# Design review of a minibinder against a bacterial GIY-YIG domain protein

The target was a bacterial GIY-YIG domain-containing protein: MAYFVYILRTSSNTLYTGQTSNLGRRLKDHKEKSSRSAKYIRYFPSFELVYTETFPSRIGAMRRELQLKRWPKAKKEALISSDLKLLKEL

The starting design was a helical minibinder of 70 residues: DDEEEMEIDLEILKSIVRVLIRQGQSLENAKKILSIVLRNMSEDLSPELAEELKRRFKEYVRELRAAESQ

Structure prediction before any mutation:
């Protein structure tokens, strides 16, 4: 079983962090169906997947999701760009 | 319609591949992750559309490999 943490960038250049066991369906829900999509994502015209990370356990993915949600935007941007030097400073 | 749903699934698969490559994932690791995603998508499609999704995705991966060789 695989679990995914992911980051979406909205059309207004804000970031959304989520966790799921089914990345394809979750991304499709965000694109197609407002009732199952996050309320925050439905507010914006469009979004783009910019980061994903895979875990063998749900608890590991949940802990990572919570960690990333607490990060300021600049730190998440460093993670997305794979800038490890900047990430250590933030 | 069902073909439109498959085309959306394909675009989602492509977006995931682009992210994994940008993150520096090996092709081997990317294949493992994408196999999981593709299997889950195929469960929601007719057998005919699931095969077409797999065919189109393999074609896309082949094109990416050719581009990387340049």
């Amino acid at each position: 079983m695989a679990y995914f943490v992911y980051i979406l960038r909205t059309s207004s250049n804000t970031l959304y962090t989520g966790q799921t066991s089914n990345l394809g369906r979750r991304l499709k829900d965000h694109k197609e169906k407002s009732s199952r999509s996050a309320k925050y994502i439905r507010y914006f015209p469009s979004f783009e997947l910019v980061y994903t990370e895979t875990f063998p356990s749900r608890i590991g993915a949940m802990r990572r999701e919570l960690q990333l949600k607490r990060w300021p935007k600049a730190k998440k941007e460093a993670l997305i760009s794979s800038d490890l030097k900047l990430l250590k400073e933030l | 319609d069902d073909e439109e749903e498959m085309e959306i699934d394909l675009e989602i698969l492509k977006s995931i591949v682009r992210v994994l490559i940008r993150q520096g994932q090996s092709l081997e690791n990317a294949k493992k992750i994408l196999s999981i995603v593709l299997r889950n998508m195929s469960e929601d499609l007719s057998p005919e559309l699931a095969e077409e999704l797999k065919r189109r995705f393999k074609e896309y991966v082949r094109e990416l490999r050719a581009a990387e060789s340049q």

The binder's first helix lay across a target helix and strand. Binder Ile8, Ile12 and Ile16 covered a surface formed by target Leu23, Leu27, Lys28, Lys31 and Leu49, while Val19, Leu20 and Gln23 followed the target strand from Leu49 to Thr52. Binder Glu5 and Asp9 paired with target Lys28, and Arg22 reached target Ile80. From the second helix, Asn40 met target Asn22 and Asp44 paired with target Arg25.

All structures and changes in binding described here were computed, and none was measured. Each step was built on and compared with the best design so far, called the reference. Edited residues are always the binder's.

Step 1. After Ile16Trp + Val37Phe, predicted affinity was far lower, and the binder could not be placed reliably. Ile16 had nestled against target Leu23, Leu27 and Leu49, while Val37 grazed target Phe4 and Gly24. The aromatic rings probably needed more room than this face offered.

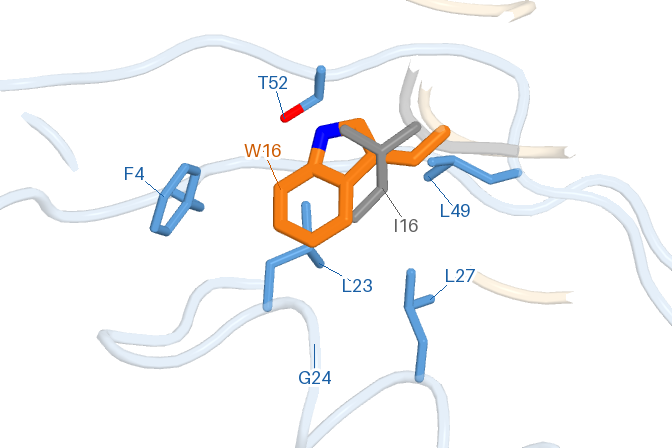
Ile16Trp near target Leu23, Leu27 and Leu49, with the old side chain gray, the new one orange and target residues blue. Here and below, any dashes link polar atoms that lie close in one sampled model; the text follows the consensus of the predictions, so the two can differ.

Step 2. Modelled binding after Glu5Phe + Asp44Glu was much weaker, with no dependable pose. Phe5 could not replace the salt bridge from Glu5 to target Lys28. Glu44 kept the charge that had paired with target Arg25, making position 5 the likelier cause.

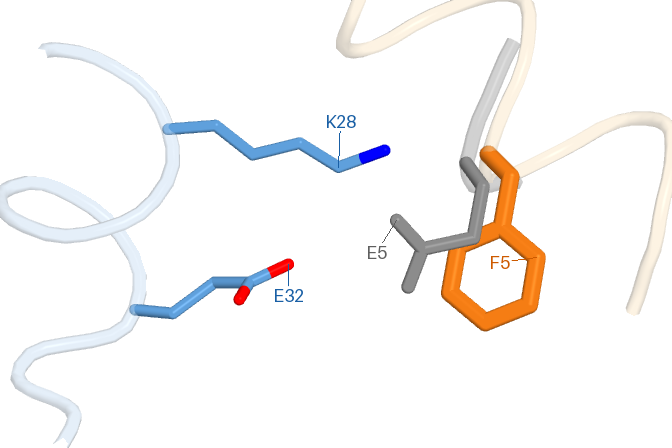
Glu5Phe beside target Lys28 and Glu32.

Step 3. Incorporating Ile16Met + Met41Leu was predicted to reduce affinity sharply. Met16 still touched target Leu23 and Leu27 but lost Leu49, suggesting that branched isoleucine better spanned helix and strand. Closer packing of Leu41 on target Gly24 and Val37 on target Phe4 did not compensate.

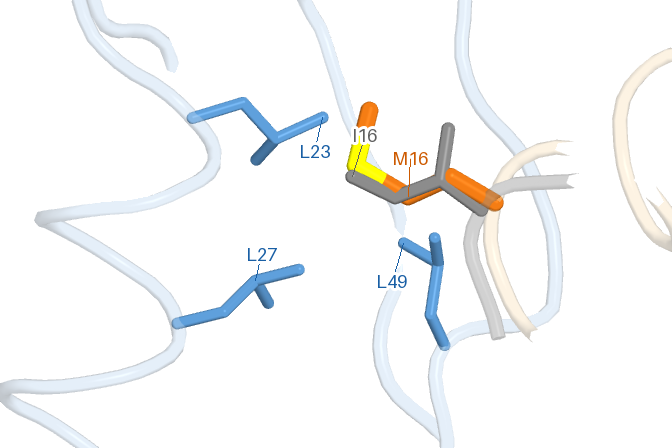
Ile16Met among target Leu23, Leu27 and Leu49.

Step 4. Carrying Ile8Met + Asn40His, the modelled complex appeared more stable and became the reference. Met8 kept the contact with target Lys28 and extended to Glu32, plausibly because a long, flexible side chain could lie along their aliphatic stems. His40 stayed against target Asn22, and binder Val37 settled onto target Phe4. Neither edit could be credited alone.

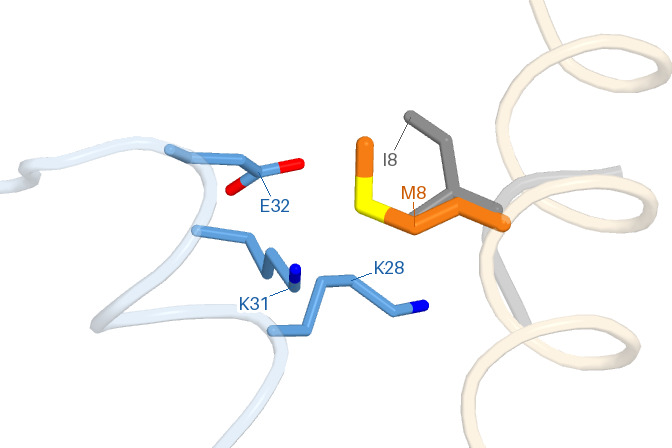
Ile8Met with target Lys28, Lys31 and Glu32.

Step 5. The Glu5His + Val37Asn variant was expected to bind less tightly than the reference. His5 gave up the salt bridge to target Lys28, and binder Met8 also left that lysine. Asn37 traded packing on target Phe4 for hydrogen bonding to the backbone of target Leu23 and Gly24, which may not have repaid the cost of burying an amide. Small contact gains elsewhere were not enough.

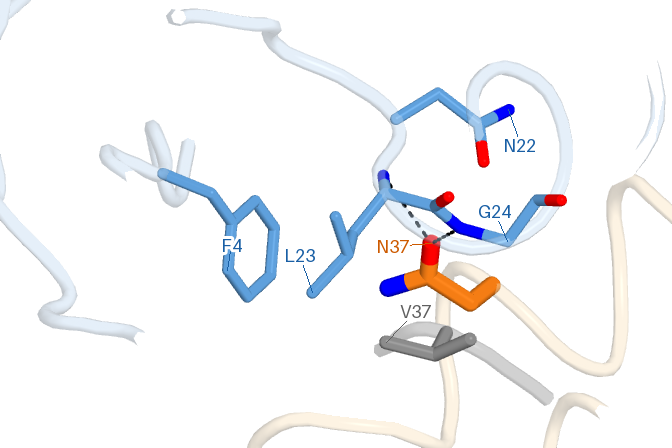
Val37Asn near target Phe4, Leu23 and Gly24.

Step 6. The Met8Val + His40Trp variant was predicted to bind far less tightly, and its placement was uncertain. Valine probably lacked the reach of Met8 toward target Lys28 and Glu32, while tryptophan may have crowded target Asn22.

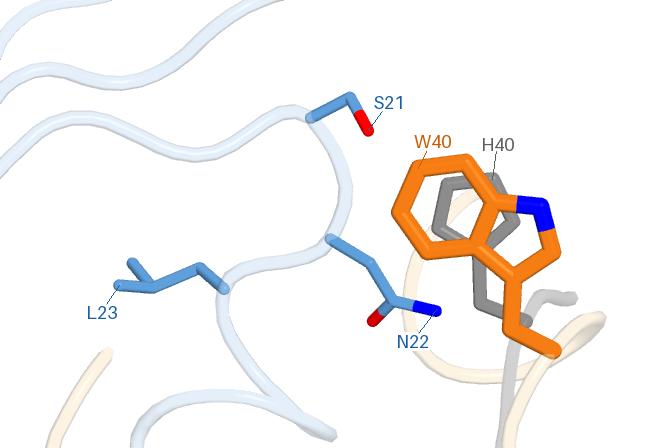
His40Trp beside target Ser21, Asn22 and Leu23.

Step 7. After Met8Tyr + Asp9His + Val19Phe + His40Ser, computed affinity was far lower, and no reliable complex emerged. The edits altered the contacts with target Lys28 and Asn22 and put a ring where Val19 had fitted against target Leu49, Val50 and Tyr51. Crowding there was one of several possible causes.

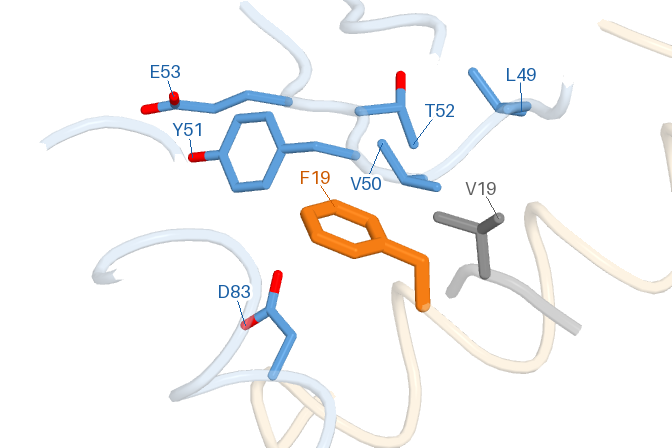
Val19Phe along target Leu49, Val50, Tyr51 and Thr52.

Step 8. Predicted binding after His40Gln + Glu63Arg was about the same, so the reference stayed. Gln40 remained on target Asn22 and added a hydrogen bond to the backbone of target Ser21, without evident benefit. Position 63, in the third helix, had no lasting target contact with either charge.

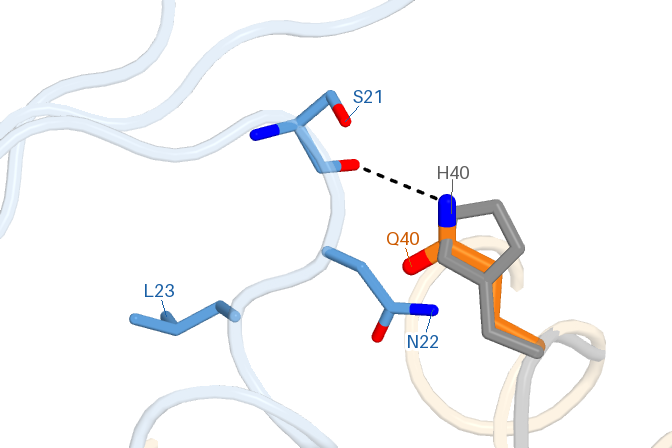
His40Gln beside target Ser21 and Asn22.

Step 9. Incorporating Val19Leu + Gln23Asn was expected to reduce affinity greatly, and the pose became unreliable. Gln23 had rested on target Tyr51 and hydrogen-bonded to the backbone of target Thr52. Asparagine may have fallen short of that backbone, while the larger Leu19 may have pushed the helix off the strand.

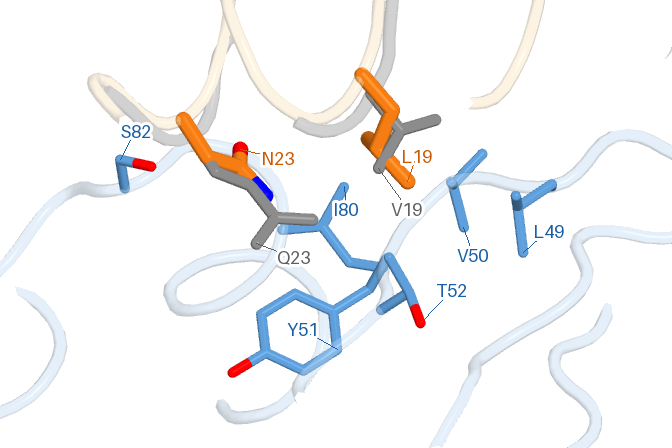
Val19Leu + Gln23Asn along target Leu49 to Thr52.

Step 10. Carrying Glu5Lys + Leu20His, the modelled complex appeared much less stable. Lys5 lay against target Lys28, replacing a salt bridge with like charges. His20 only brushed target Thr52 and Thr54, whereas leucine had packed against Thr52. Binder Gln23 gained a hydrogen bond to that threonine, but Val37 lost target Phe4.

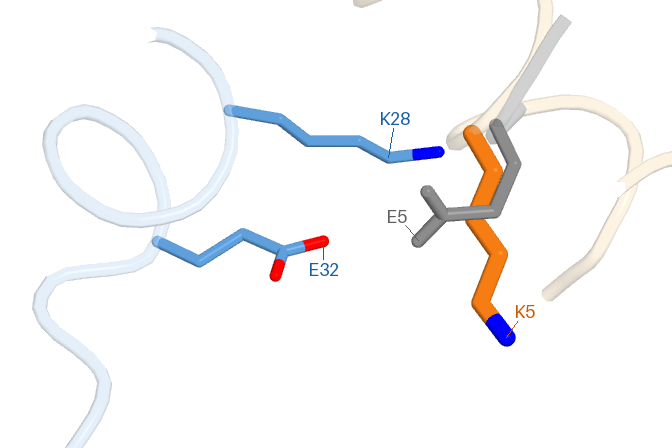
Glu5Lys with target Lys28 and Glu32.

Step 11. The Asp9Asn + Gln23Phe variant was predicted to bind less tightly. Asn9 reduced the salt bridge with target Lys28 to a hydrogen bond. Phe23 spread over target Tyr51, Leu79, Ile80 and Ser82 but could not hydrogen-bond to the Thr52 backbone. The broader packing apparently did not cover these polar losses.

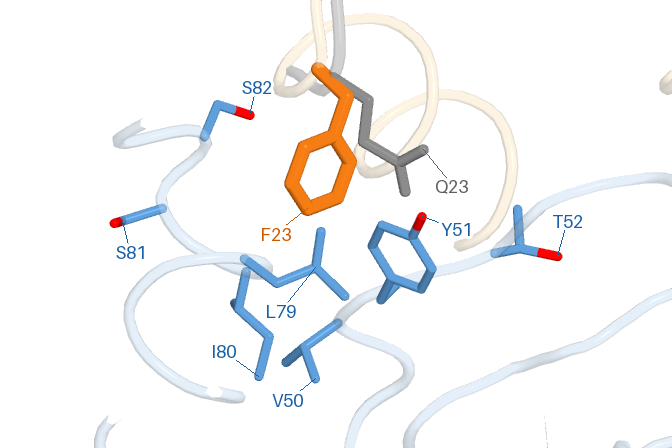
Gln23Phe near target Tyr51, Thr52, Leu79, Ile80 and Ser82.

Step 12. The Met8Asp + Val19Met + Leu20Gln + Ile36Trp variant was expected to bind far more weakly, with no trustworthy pose. Asp8 would have brought negative charge near target Glu32. The other edits changed the packing on the target strand and on target Ala2, where Ile36 had rested, so no single cause stood out.

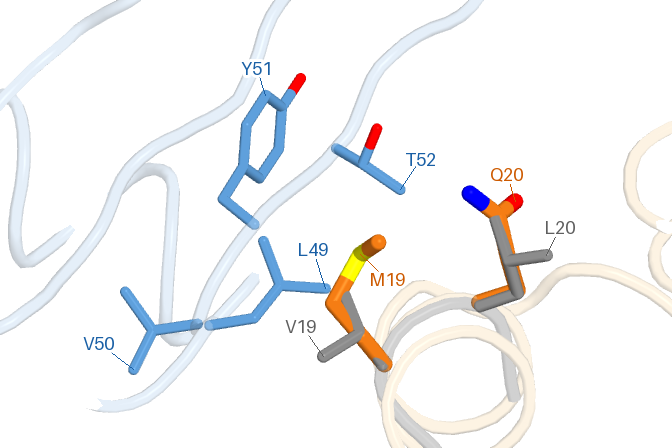
Val19Met + Leu20Gln, overlaid on the reference pose beside target Leu49 to Thr52.

Step 13. After Val19Leu + Arg22Met, predicted affinity was far lower. Leu19 kept valine's partners and added target Thr52, but binder Ile16 lost target Leu49. Arg22 had only skimmed the target in the reference, and Met22 made no stable contact. Together with step 9, this suggested that extra bulk at position 19 disturbed neighboring packing.

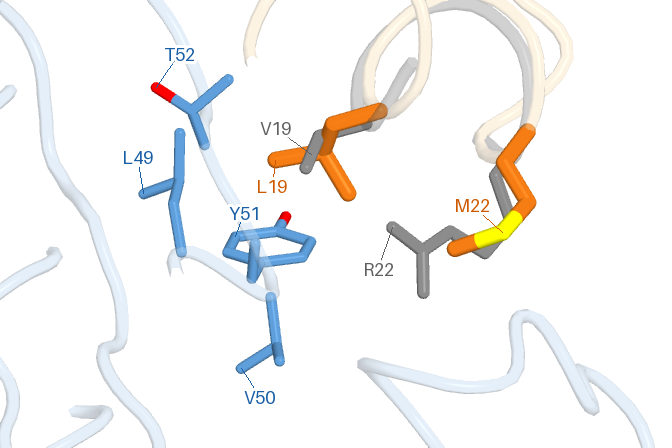
Val19Leu + Arg22Met with target Leu49 to Thr52.

Step 14. Computed binding after Ile33Thr + Asp44Glu was stronger, and this design became the reference. Ile33 had only grazed target Phe4 and Thr54, whereas the Thr33 hydroxyl hydrogen-bonded to Thr54. Asp44 had lost steady contact in the previous reference, and the longer Glu44 restored the salt bridge to target Arg25. Either edit could have supplied the gain.

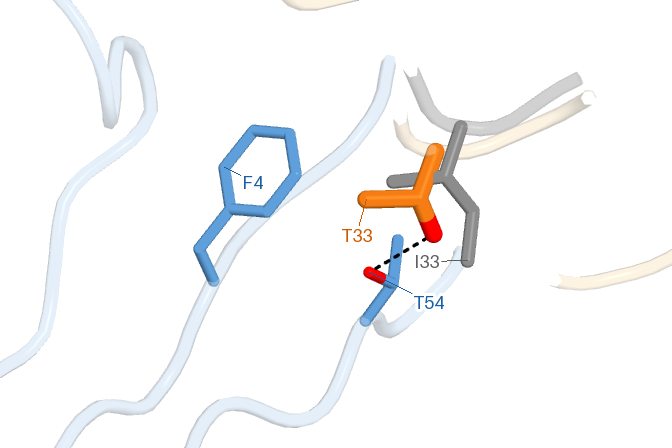
Ile33Thr near target Phe4 and Thr54.

Step 15. Incorporating Asp9Asn + His40Gln + Glu63Arg + Leu64Val left predicted affinity about unchanged, and the edits were not kept. Asn9 retained only a faint contact with target Lys28, while Gln40 again reached the backbone of target Ser21. Positions 63 and 64 stayed off the interface.

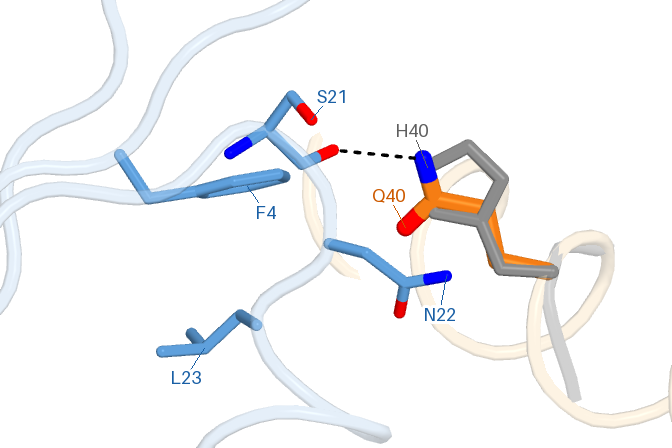
His40Gln with target Phe4, Ser21, Asn22 and Leu23.

Step 16. Carrying Leu10Val + Met41Gln + Lys58Ala + Glu63Arg, the modelled complex appeared more stable and became the reference. The contacts did not explain this. None of the new side chains held the target, the light touch of Met41 on target Gly24 disappeared, and binder Thr33 lost its hydrogen bond to target Thr54.

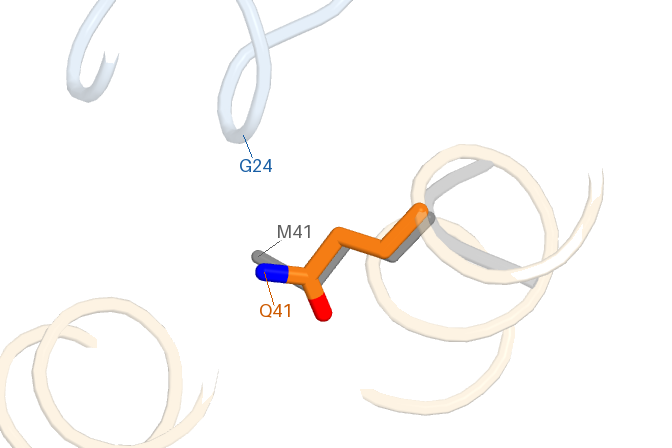
Met41Gln near target Gly24.

Step 17. The Asp9Asn + Ser69Ala variant was expected to bind about as well as the reference, which was retained. Asn9 again gave up the salt bridge to target Lys28, and position 69 made no steady contact. With step 15, this suggested that the charge on Asp9 was dispensable and that Gln23Phe was the likelier liability in step 11.

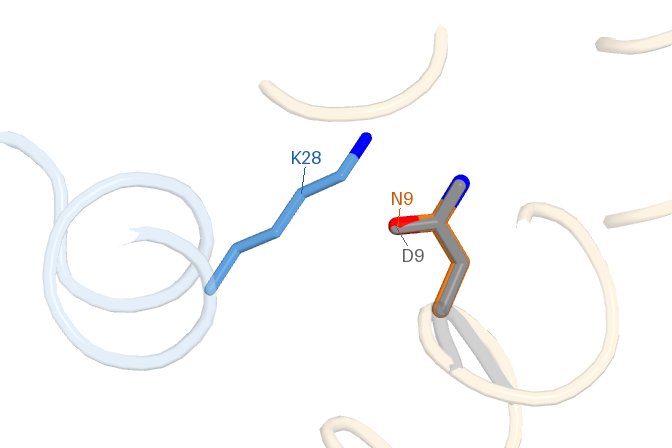
Asp9Asn beside target Lys28.

Step 18. The Glu5Gly + Asp9Leu + Gln23Phe + Glu44Lys variant was predicted to bind far less tightly and could not be positioned with confidence. It removed the acidic partners of target Lys28, set a positive charge opposite target Arg25 and gave up the hydrogen bond to the target Thr52 backbone. These losses probably compounded.

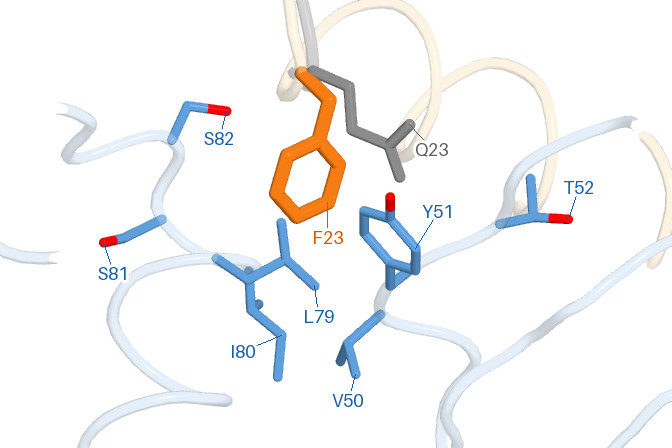
Gln23Phe, overlaid on the reference pose near target Tyr51, Thr52 and Ile80.

Step 19. After Glu5Arg + Leu20Gln + Arg22Ala + Gln23Tyr, computed affinity was far lower, with no credible pose. Arg5 would have faced the like charge of target Lys28, while Gln20 and Tyr23 replaced the residues that had held target Thr52. Arg22 had been marginal, so its removal probably mattered less.

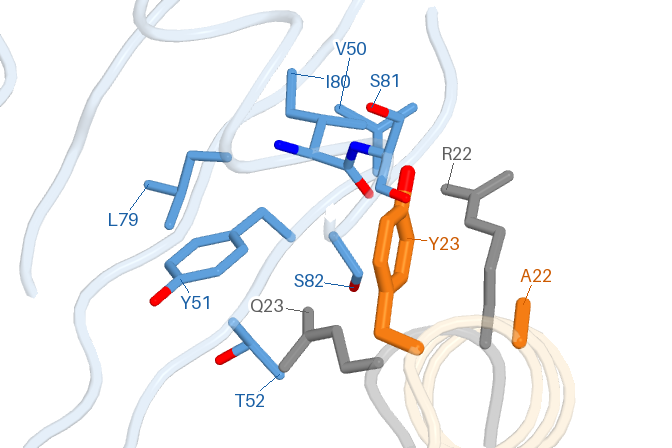
Gln23Tyr + Arg22Ala, overlaid on the reference pose near target Tyr51, Thr52 and Ile80.

The best design was the reference from step 16: DDEEEMEMDVEILKSIVRVLIRQGQSLENAKKTLSIVLRHQSEELSPELAEELKRRFAEYVRRLRAAESQ

It carried Ile8Met + Leu10Val + Ile33Thr + Asn40His + Met41Gln + Asp44Glu + Lys58Ala + Glu63Arg. It was predicted to bind far better than the starting design, with a confidently modelled interface.

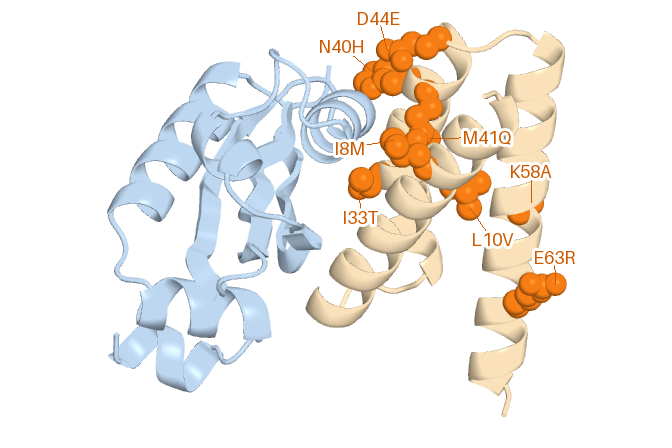
The final complex, with the target pale blue, the binder pale orange and side chains that differ from the start as orange spheres.

The predictions favored a first helix with a closely fitted aliphatic face: Ile12 on target Leu27 and Lys28, Ile16 between target Leu23, Leu27 and Leu49, a small Val19 on the strand, and Leu20 on target Thr52. They favored Gln23, whose amide reached the Thr52 backbone, and a flexible Met8 along target Lys28 and Glu32. Acidic side chains suited the target's basic residues, with Glu5 opposite Lys28 and Glu44 opposite Arg25, although Asp9 could become asparagine at little predicted cost. On the second helix, Ile36 covered target Ala2, and histidine or glutamine at position 40 suited target Asn22.

The predictions disfavored replacing Ile16 or Gln23, enlarging Val19, making position 20 polar, and removing or reversing the charge at position 5. Every variant that introduced phenylalanine, tyrosine or tryptophan fared worse, even where the ring touched more of the target. Because edits always came in combination, these preferences remained inferences.